Q: What is the target?

A: It is a peptidase C39 domain-containing protein from Paraburkholderia, possibly just one domain of it. The binding site is mostly loops and rich in arginine.

Q: The target sequence is: MQHVRQINANDCGIAVAAMLTGRAYRTTMRAAGFTPHREEGLYVSEMIALLSGLTGREWKEWKTVAAGRLTLRETAFPDGVAVVIGRRTGVPFGHWIAIRKGMAYDPELRAPLPMDDYPRGHWRVLRVVICGGP

The starting design, a 93-residue minibinder, is: SSLLDLIRFIVAEDRAEDEKDIKNAWKFAVYRYGLDVTFEEFKKINNLLAKNEKKVVKLLEKKFGKKWAEKSPKFIKDNLTDEDAEELYEIIR

Structure prediction before any mutation:
Amino acid sequence: MQHVRQINANDCGIAVAAMLTGRAYRTTMRAAGFTPHREEGLYVSEMIALLSGLTGREWKEWKTVAAGRLTLRETAFPDGVAVVIGRRTGVPFGHWIAIRKGMAYDPELRAPLPMDDYPRGHWRVLRVVICGGP
Amino acid sequence: SSLLDLIRFIVAEDRAEDEKDIKNAWKFAVYRYGLDVTFEEFKKINNLLAKNEKKVVKLLEKKFGKKWAEKSPKFIKDNLTDEDAEELYEIIR
């Protein structure tokens, strides 16, 4: 999977969707209806719709992981997921990353890192979006 | 200054609990942000911030409001003044 950095502070979800679908950044942004002036990041429902539309496959929220109970490093994921992580102190808002084959693809970083070396492994898993399932 | 930047970094990126996560955060501070700190210095400040978390959170709420954690790490780091970071250091020392 090719690593994609976010362009703006609010578009980490666009970068994640581009990584998971292999689509160009601008194509992904257009498909999401995401504008550079948007203040909020992608909502989970928007990520699901975006990934489903771009891939032609059903994406859904993975409810097996209880929100905020586990750190990122403690959580076992299916292959190829979009994850919202957050600080555990306070009332966190999420940051989108992709996870594939034990690698953390954080749009703020220059390259993916093994989960064991990922600097935000202590952040909590808030929400998870997966491709299809029973 | 290096101490104050370290405090800003850990507050913005949230303190870690186990030594492996502390070490990964320290590497991030050094390689991404260019902080000139040893692992032992980083670990010491990380653990002091964790021990005093209730007081640290009260300061952050005073500065940024009840929903301070909704702000990005960059926003928090960029908006903690030297005076704010000195106050945080006084809380933890």

Where do they meet, and how are replacements judged?

A: The binder lies against the target's R73 and its loops around R87 to F93 and D116 to W123. Every effect comes from a model's assessment of that interface, so structures and outcomes alike are computed, not measured. Each step is compared with the parent, the best design so far.

Q: The first step is E13->Q. In binder helix 1, E13 forms a salt bridge with target R120 and backbone hydrogen bonds to H122 and W123. What happens?

A: It brings a large predicted loss, with no reliable placement of the binder. Glutamine is similar in size but neutral, so the charge probably matters.

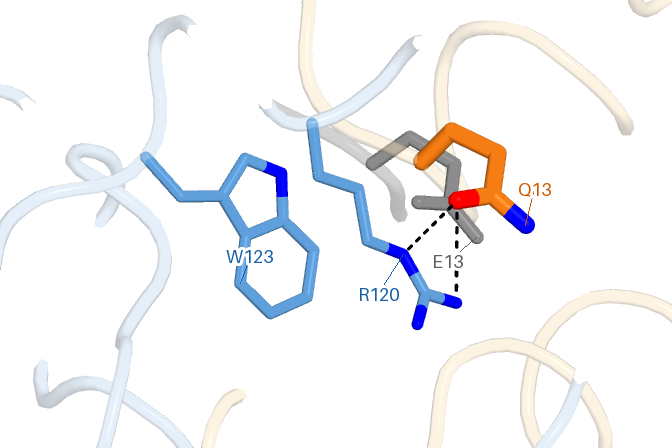
E13->Q near target R120 and W123, with the old side chain gray, the new one orange and target residues blue. Here and below, any dashes link polar atoms that lie close in one sampled model; some don't hold up in repeat predictions, and the text doesn't count them.

Q: What about A12->I + A25->P + K71->L? The backbones of A12 and K71 bond to target R87, while A25 grazes target P119.

A: The trio is predicted to destabilize the complex severely, and the pose becomes uncertain. Proline could disrupt helix 2, but no single replacement can be blamed.

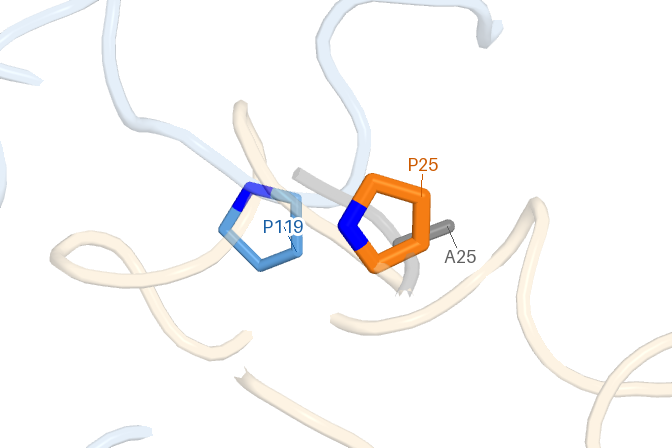
A25->P near target P119, with the variant laid onto the parent's pose.

Q: A50, in helix 3, has no steady contact with the target. What does A50->D do?

A: It gives a predicted gain and becomes the parent. D50 forms a salt bridge with target R88, and binder E17 now packs there too. The added acid likely complements that arginine's charge.

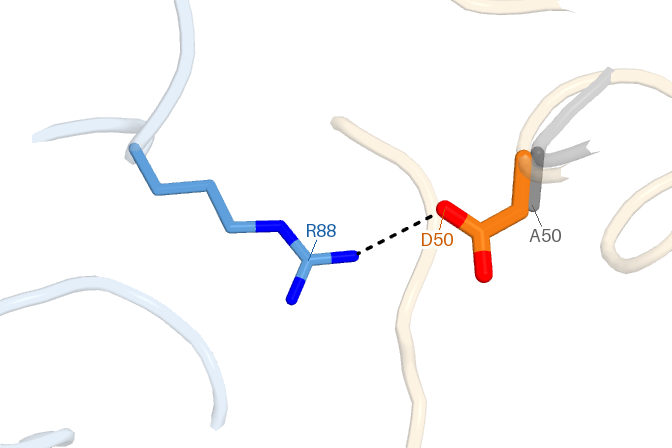
A50->D near target R88.

Q: And N24->R? This helix 2 asparagine bonds to the backbone of target D116 and packs against D117.

A: The predicted loss is large. R24 keeps the hydrogen bond but sits against target R73, which loses its salt bridge with binder D18. Repulsion between the arginines is a plausible cause.

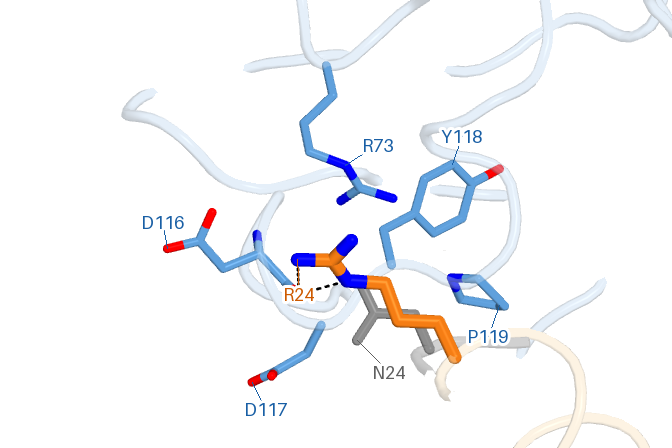
N24->R with target R73, D116 and D117.

Q: Next is R15->E + A16->G + P73->L. R15 touches target R88 and T89, A16 rests on H122, and binder P73 meets F93 and W123.

A: This is predicted to destabilize the complex greatly. Without a dependable pose, the contacts offer no explanation, though glycine may loosen the binder's loop.

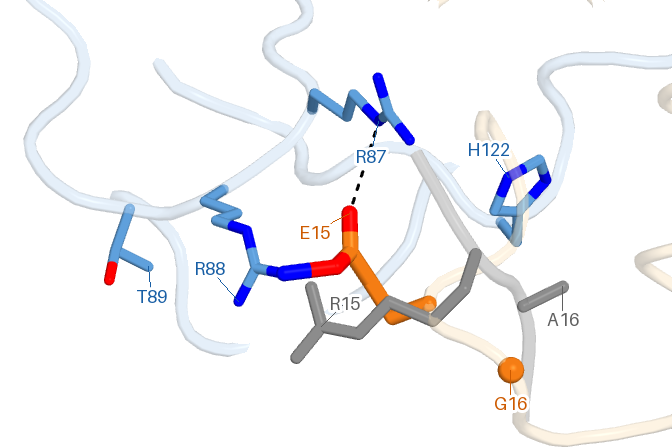
R15->E and A16->G near target R87, R88, T89 and H122.

Q: How does S1->Q + D14->G + A69->P fare? S1 has no steady contact, D14 touches target R87, R88 and H122, and A69 meets R87, G90 and F93.

A: It shows a large predicted loss. P69 preserves alanine's contacts, whereas G14 keeps only the backbone bond to target H122. Losing the aspartate's hold on R87 and R88 is a reasonable suspect, though it is not isolated.

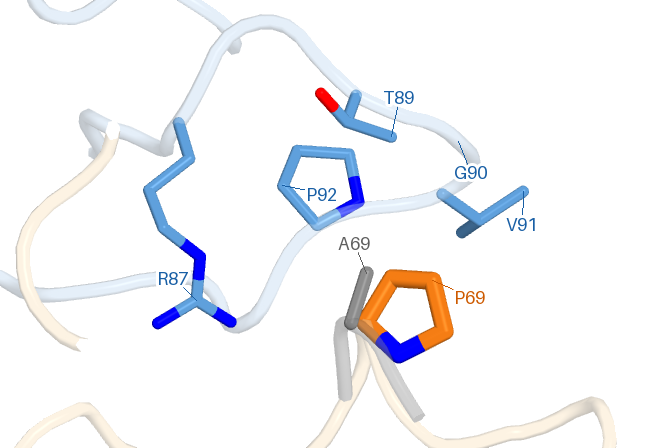
A69->P with target R87, T89, G90 and V91.

Q: What about A69->S alone, at that same loop position against target R87, G90 and F93?

A: The prediction is essentially unchanged, so the parent stays. Serine keeps those contacts and adds a hydrogen bond to the backbone of target V91, apparently worth little.

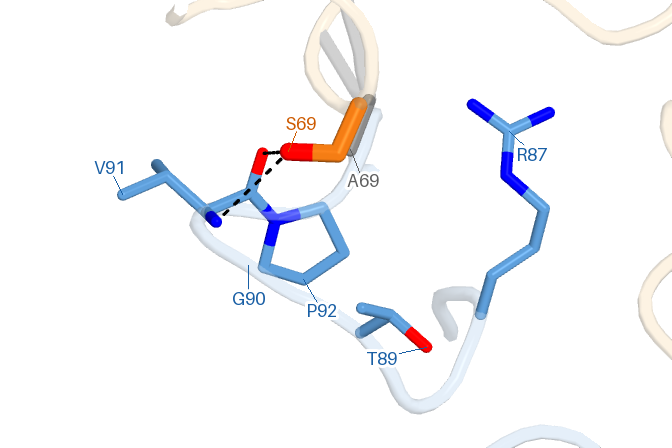
A69->S with target R87, G90 and V91.

Q: Then comes E17->Y + K20->M + R32->Y. E17 pairs with target R88, K20 pairs with D116 and packs on R73, and R32 lies near the like-charged R5.

A: The result is a predicted loss. Y17, M20 and Y32 pack against target R88, R73 and L109 respectively, but both salt bridges disappear. Packing seems not to repay them.

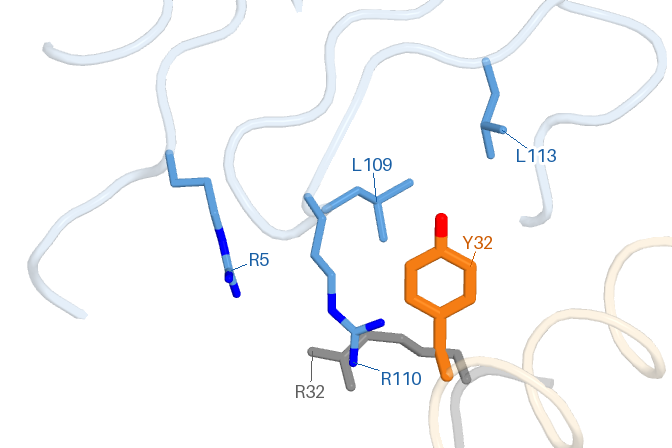
R32->Y near target R5, L109 and R110.

Q: And R15->M + A69->S + S72->L? R15 sits against the similarly charged target R88, A69 meets R87, G90 and F93, and S72 touches F93.

A: Together they are predicted to stabilize the complex, and all three enter the parent. M15 only brushes the target, S69 adds a bond to R87, and L72 packs on H95 and E108. Binder E17 also gains a salt bridge with target R124. Since A69->S alone was neutral, charge relief or leucine packing may be responsible.

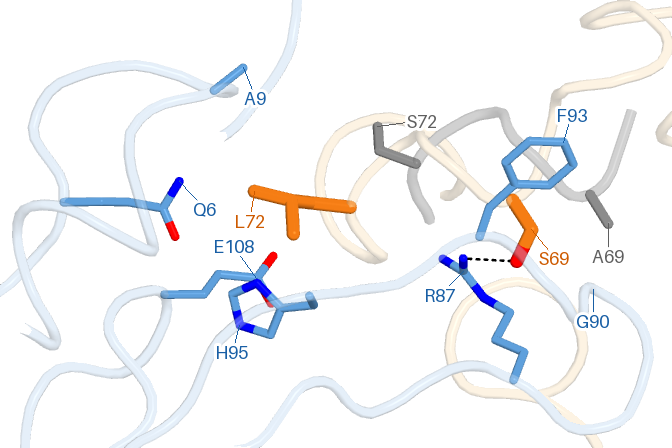
A69->S and S72->L with target R87, F93, H95 and E108.

Q: What follows from F28->E + E53->V + L72->M? F28 covers target L109 and P119, E53 pairs with R88 and touches T89, and L72 meets H95 and E108.

A: A predicted loss follows. M72 retains leucine's contacts, but E28 leaves target L109 and V53 cannot pair with R88. Either missing interaction could account for it.

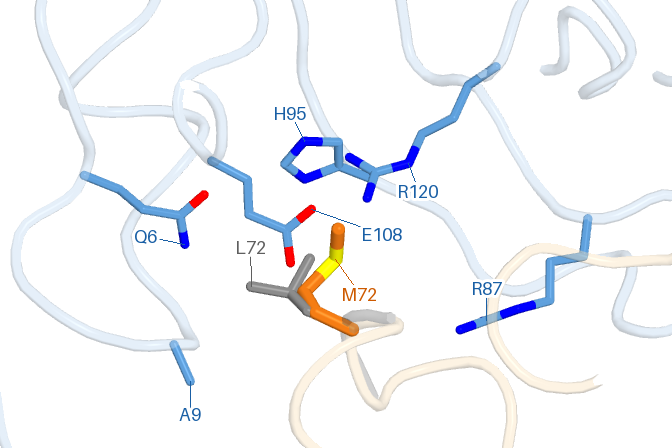
L72->M with target H95 and E108.

Q: What does E13->A do to the glutamate that pairs with target R120?

A: It is predicted to destabilize the complex. A13 keeps the backbone bond to target W123 but loses the salt bridge and the H122 bond. This again points to the charge, although the contacts do not explain why glutamine fares worse.

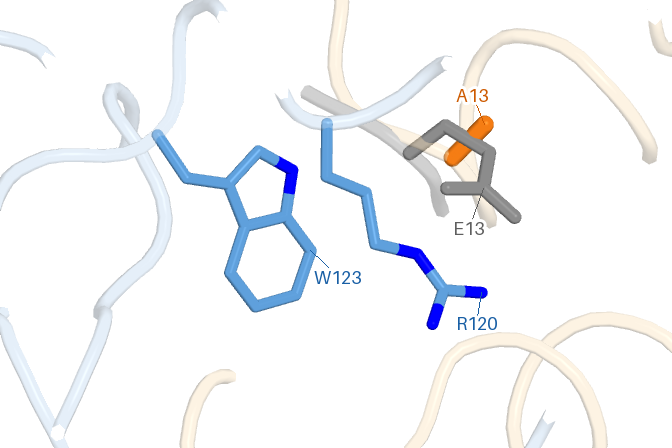
E13->A near target R120 and W123.

Q: And E53->Q, where the helix 3 glutamate pairs with target R88 and packs on T89?

A: That is a predicted loss. Q53 still touches T89 and hydrogen-bonds to R88, but a neutral partner appears to serve this arginine less well.

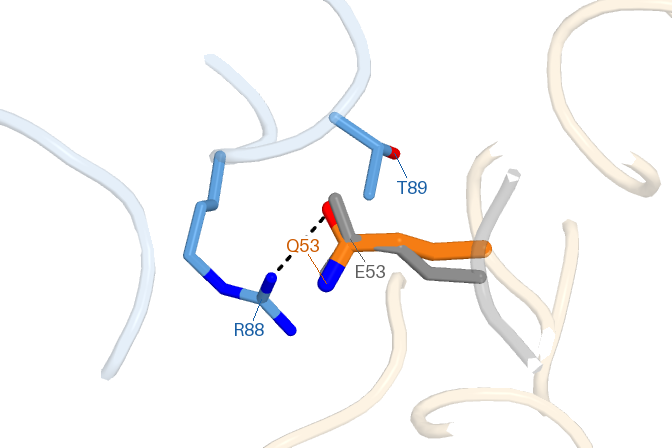
E53->Q with target R88 and T89.

Q: A25, in helix 2, only grazes target P119. What about A25->M?

A: There is a predicted gain, and M25 is carried forward. It reaches target H122, while binder R32 now packs on R110. The long, flexible side chain probably fills space that alanine leaves open.

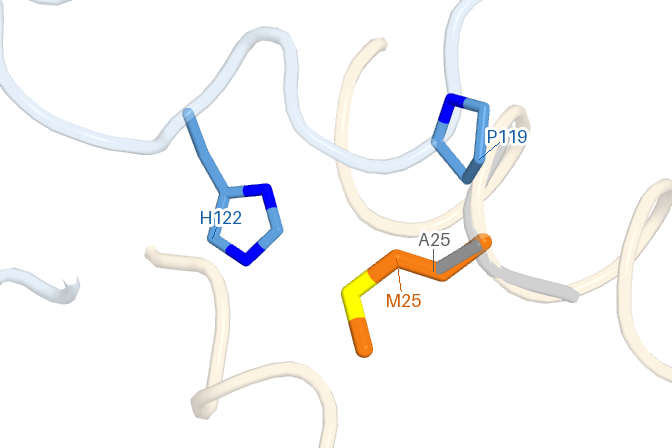
A25->M with target P119 and H122.

Q: Binder A16 rests on target H122 from a loop. How does A16->L do?

A: The model predicts a large loss and settles on no trustworthy pose. This position may be too tight for leucine.

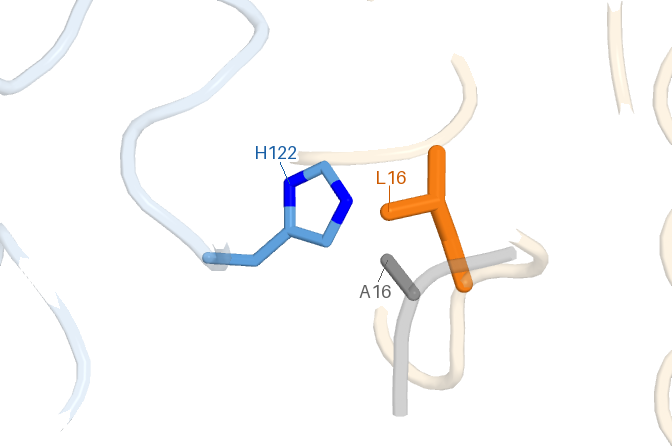
A16->L near target H122.

Q: What about E70->R, in the loop where E70 packs against target F93?

A: Predicted stability hardly moves, and the parent is kept. R70 also packs on F93, with gains and losses elsewhere. That contact may depend more on side-chain length than on charge.

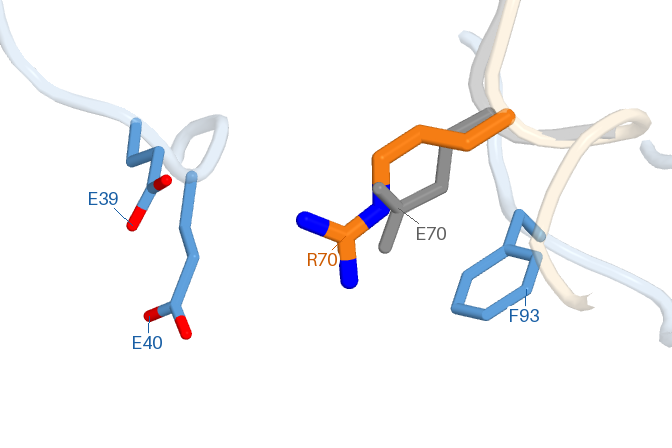
E70->R near target E39, E40 and F93.

Q: And A12->D, where the helix 1 backbone bonds to target R87?

A: It is predicted to destabilize the complex sharply. D12 does add a salt bridge with R87, but binder E17 loses its bridges to target R88 and R124. The extra acid may disturb an already well-arranged charge network.

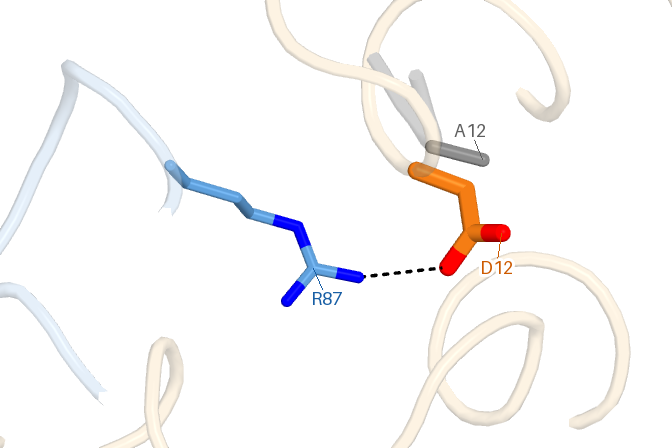
A12->D with target R87.

Q: D21, in helix 2, pairs with target R73 and packs on H122. What does D21->T do?

A: It produces a predicted loss. T21 keeps the packing but offers R73 only a hydrogen bond, and the pose shifts. The salt bridge likely helps position this helix.

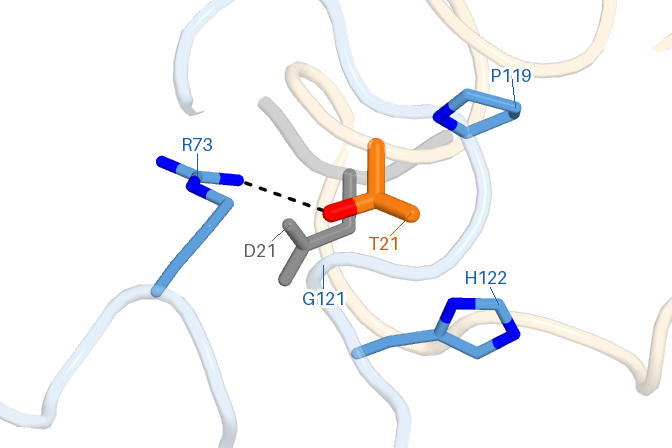
D21->T with target R73 and H122.

Q: How about I76->Q? This helix 4 isoleucine makes only glancing contact with target R87.

A: A loss is predicted. Q76 has no steady target contact, and binder E17, V57 and K67 each lose one. The effect looks indirect, perhaps through the binder's own packing.

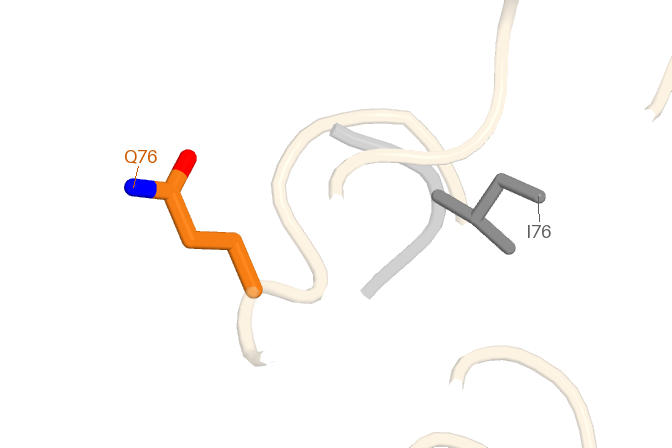
I76->Q, with the old binder laid onto the new pose and no target residue close enough to draw.

Q: And E13->R + E70->D + I76->Q? E13 pairs with target R120, E70 packs on F93, and I76 skims R87.

A: The combination gives a large predicted loss and a shifted pose. R13 puts positive charge beside target R120, D70 leaves F93, and Q76 now touches it. Repulsion fits the other results at binder position 13, but I76->Q is also unfavorable alone, so the blame may be shared.

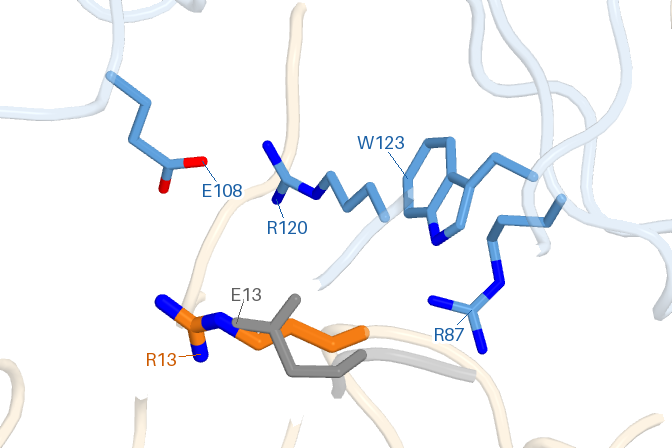
E13->R near target R87, E108, R120 and W123.

Q: Which design is best overall?

A: It carries R15->M + A25->M + A50->D + A69->S + S72->L, a large predicted gain over the start, with a confidently modelled interface.

Its sequence is: SSLLDLIRFIVAEDMAEDEKDIKNMWKFAVYRYGLDVTFEEFKKINNLLDKNEKKVVKLLEKKFGKKWSEKLPKFIKDNLTDEDAEELYEIIR

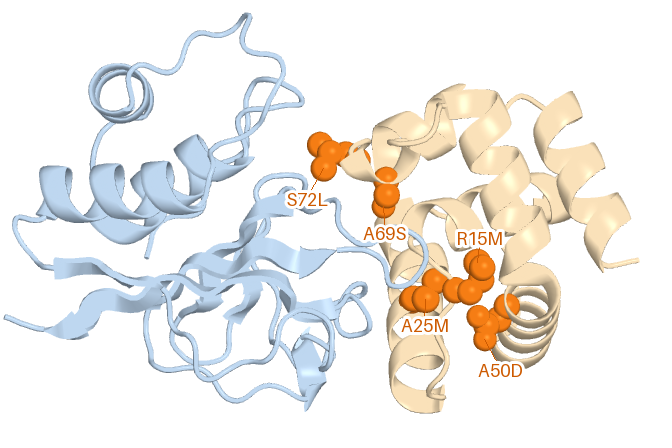
The final complex, with the target pale blue, the binder pale orange and side chains that differ from the start as orange spheres.

Q: What does this target want from a binder?

A: The predictions favor well-placed acids facing its arginines: binder E13 for target R120, D21 for R73, and D50 and E53 for R88. Binder D14, E17 and K20 also look worth keeping, though they change only in combinations.

Around those charges, the predictions favor methionine at binder position 25 against target H122. Less certainly, they favor F28 over target L109 and P119, L72 against H95 and E108, and a neutral residue at binder position 15. Position 69 tolerates alanine or serine, and position 70 glutamate or arginine.

They argue against neutralizing the paired acids, putting arginine at binder position 24, enlarging A12 or A16, or making I76 polar. Even a new salt bridge can come with a predicted loss when established ones break.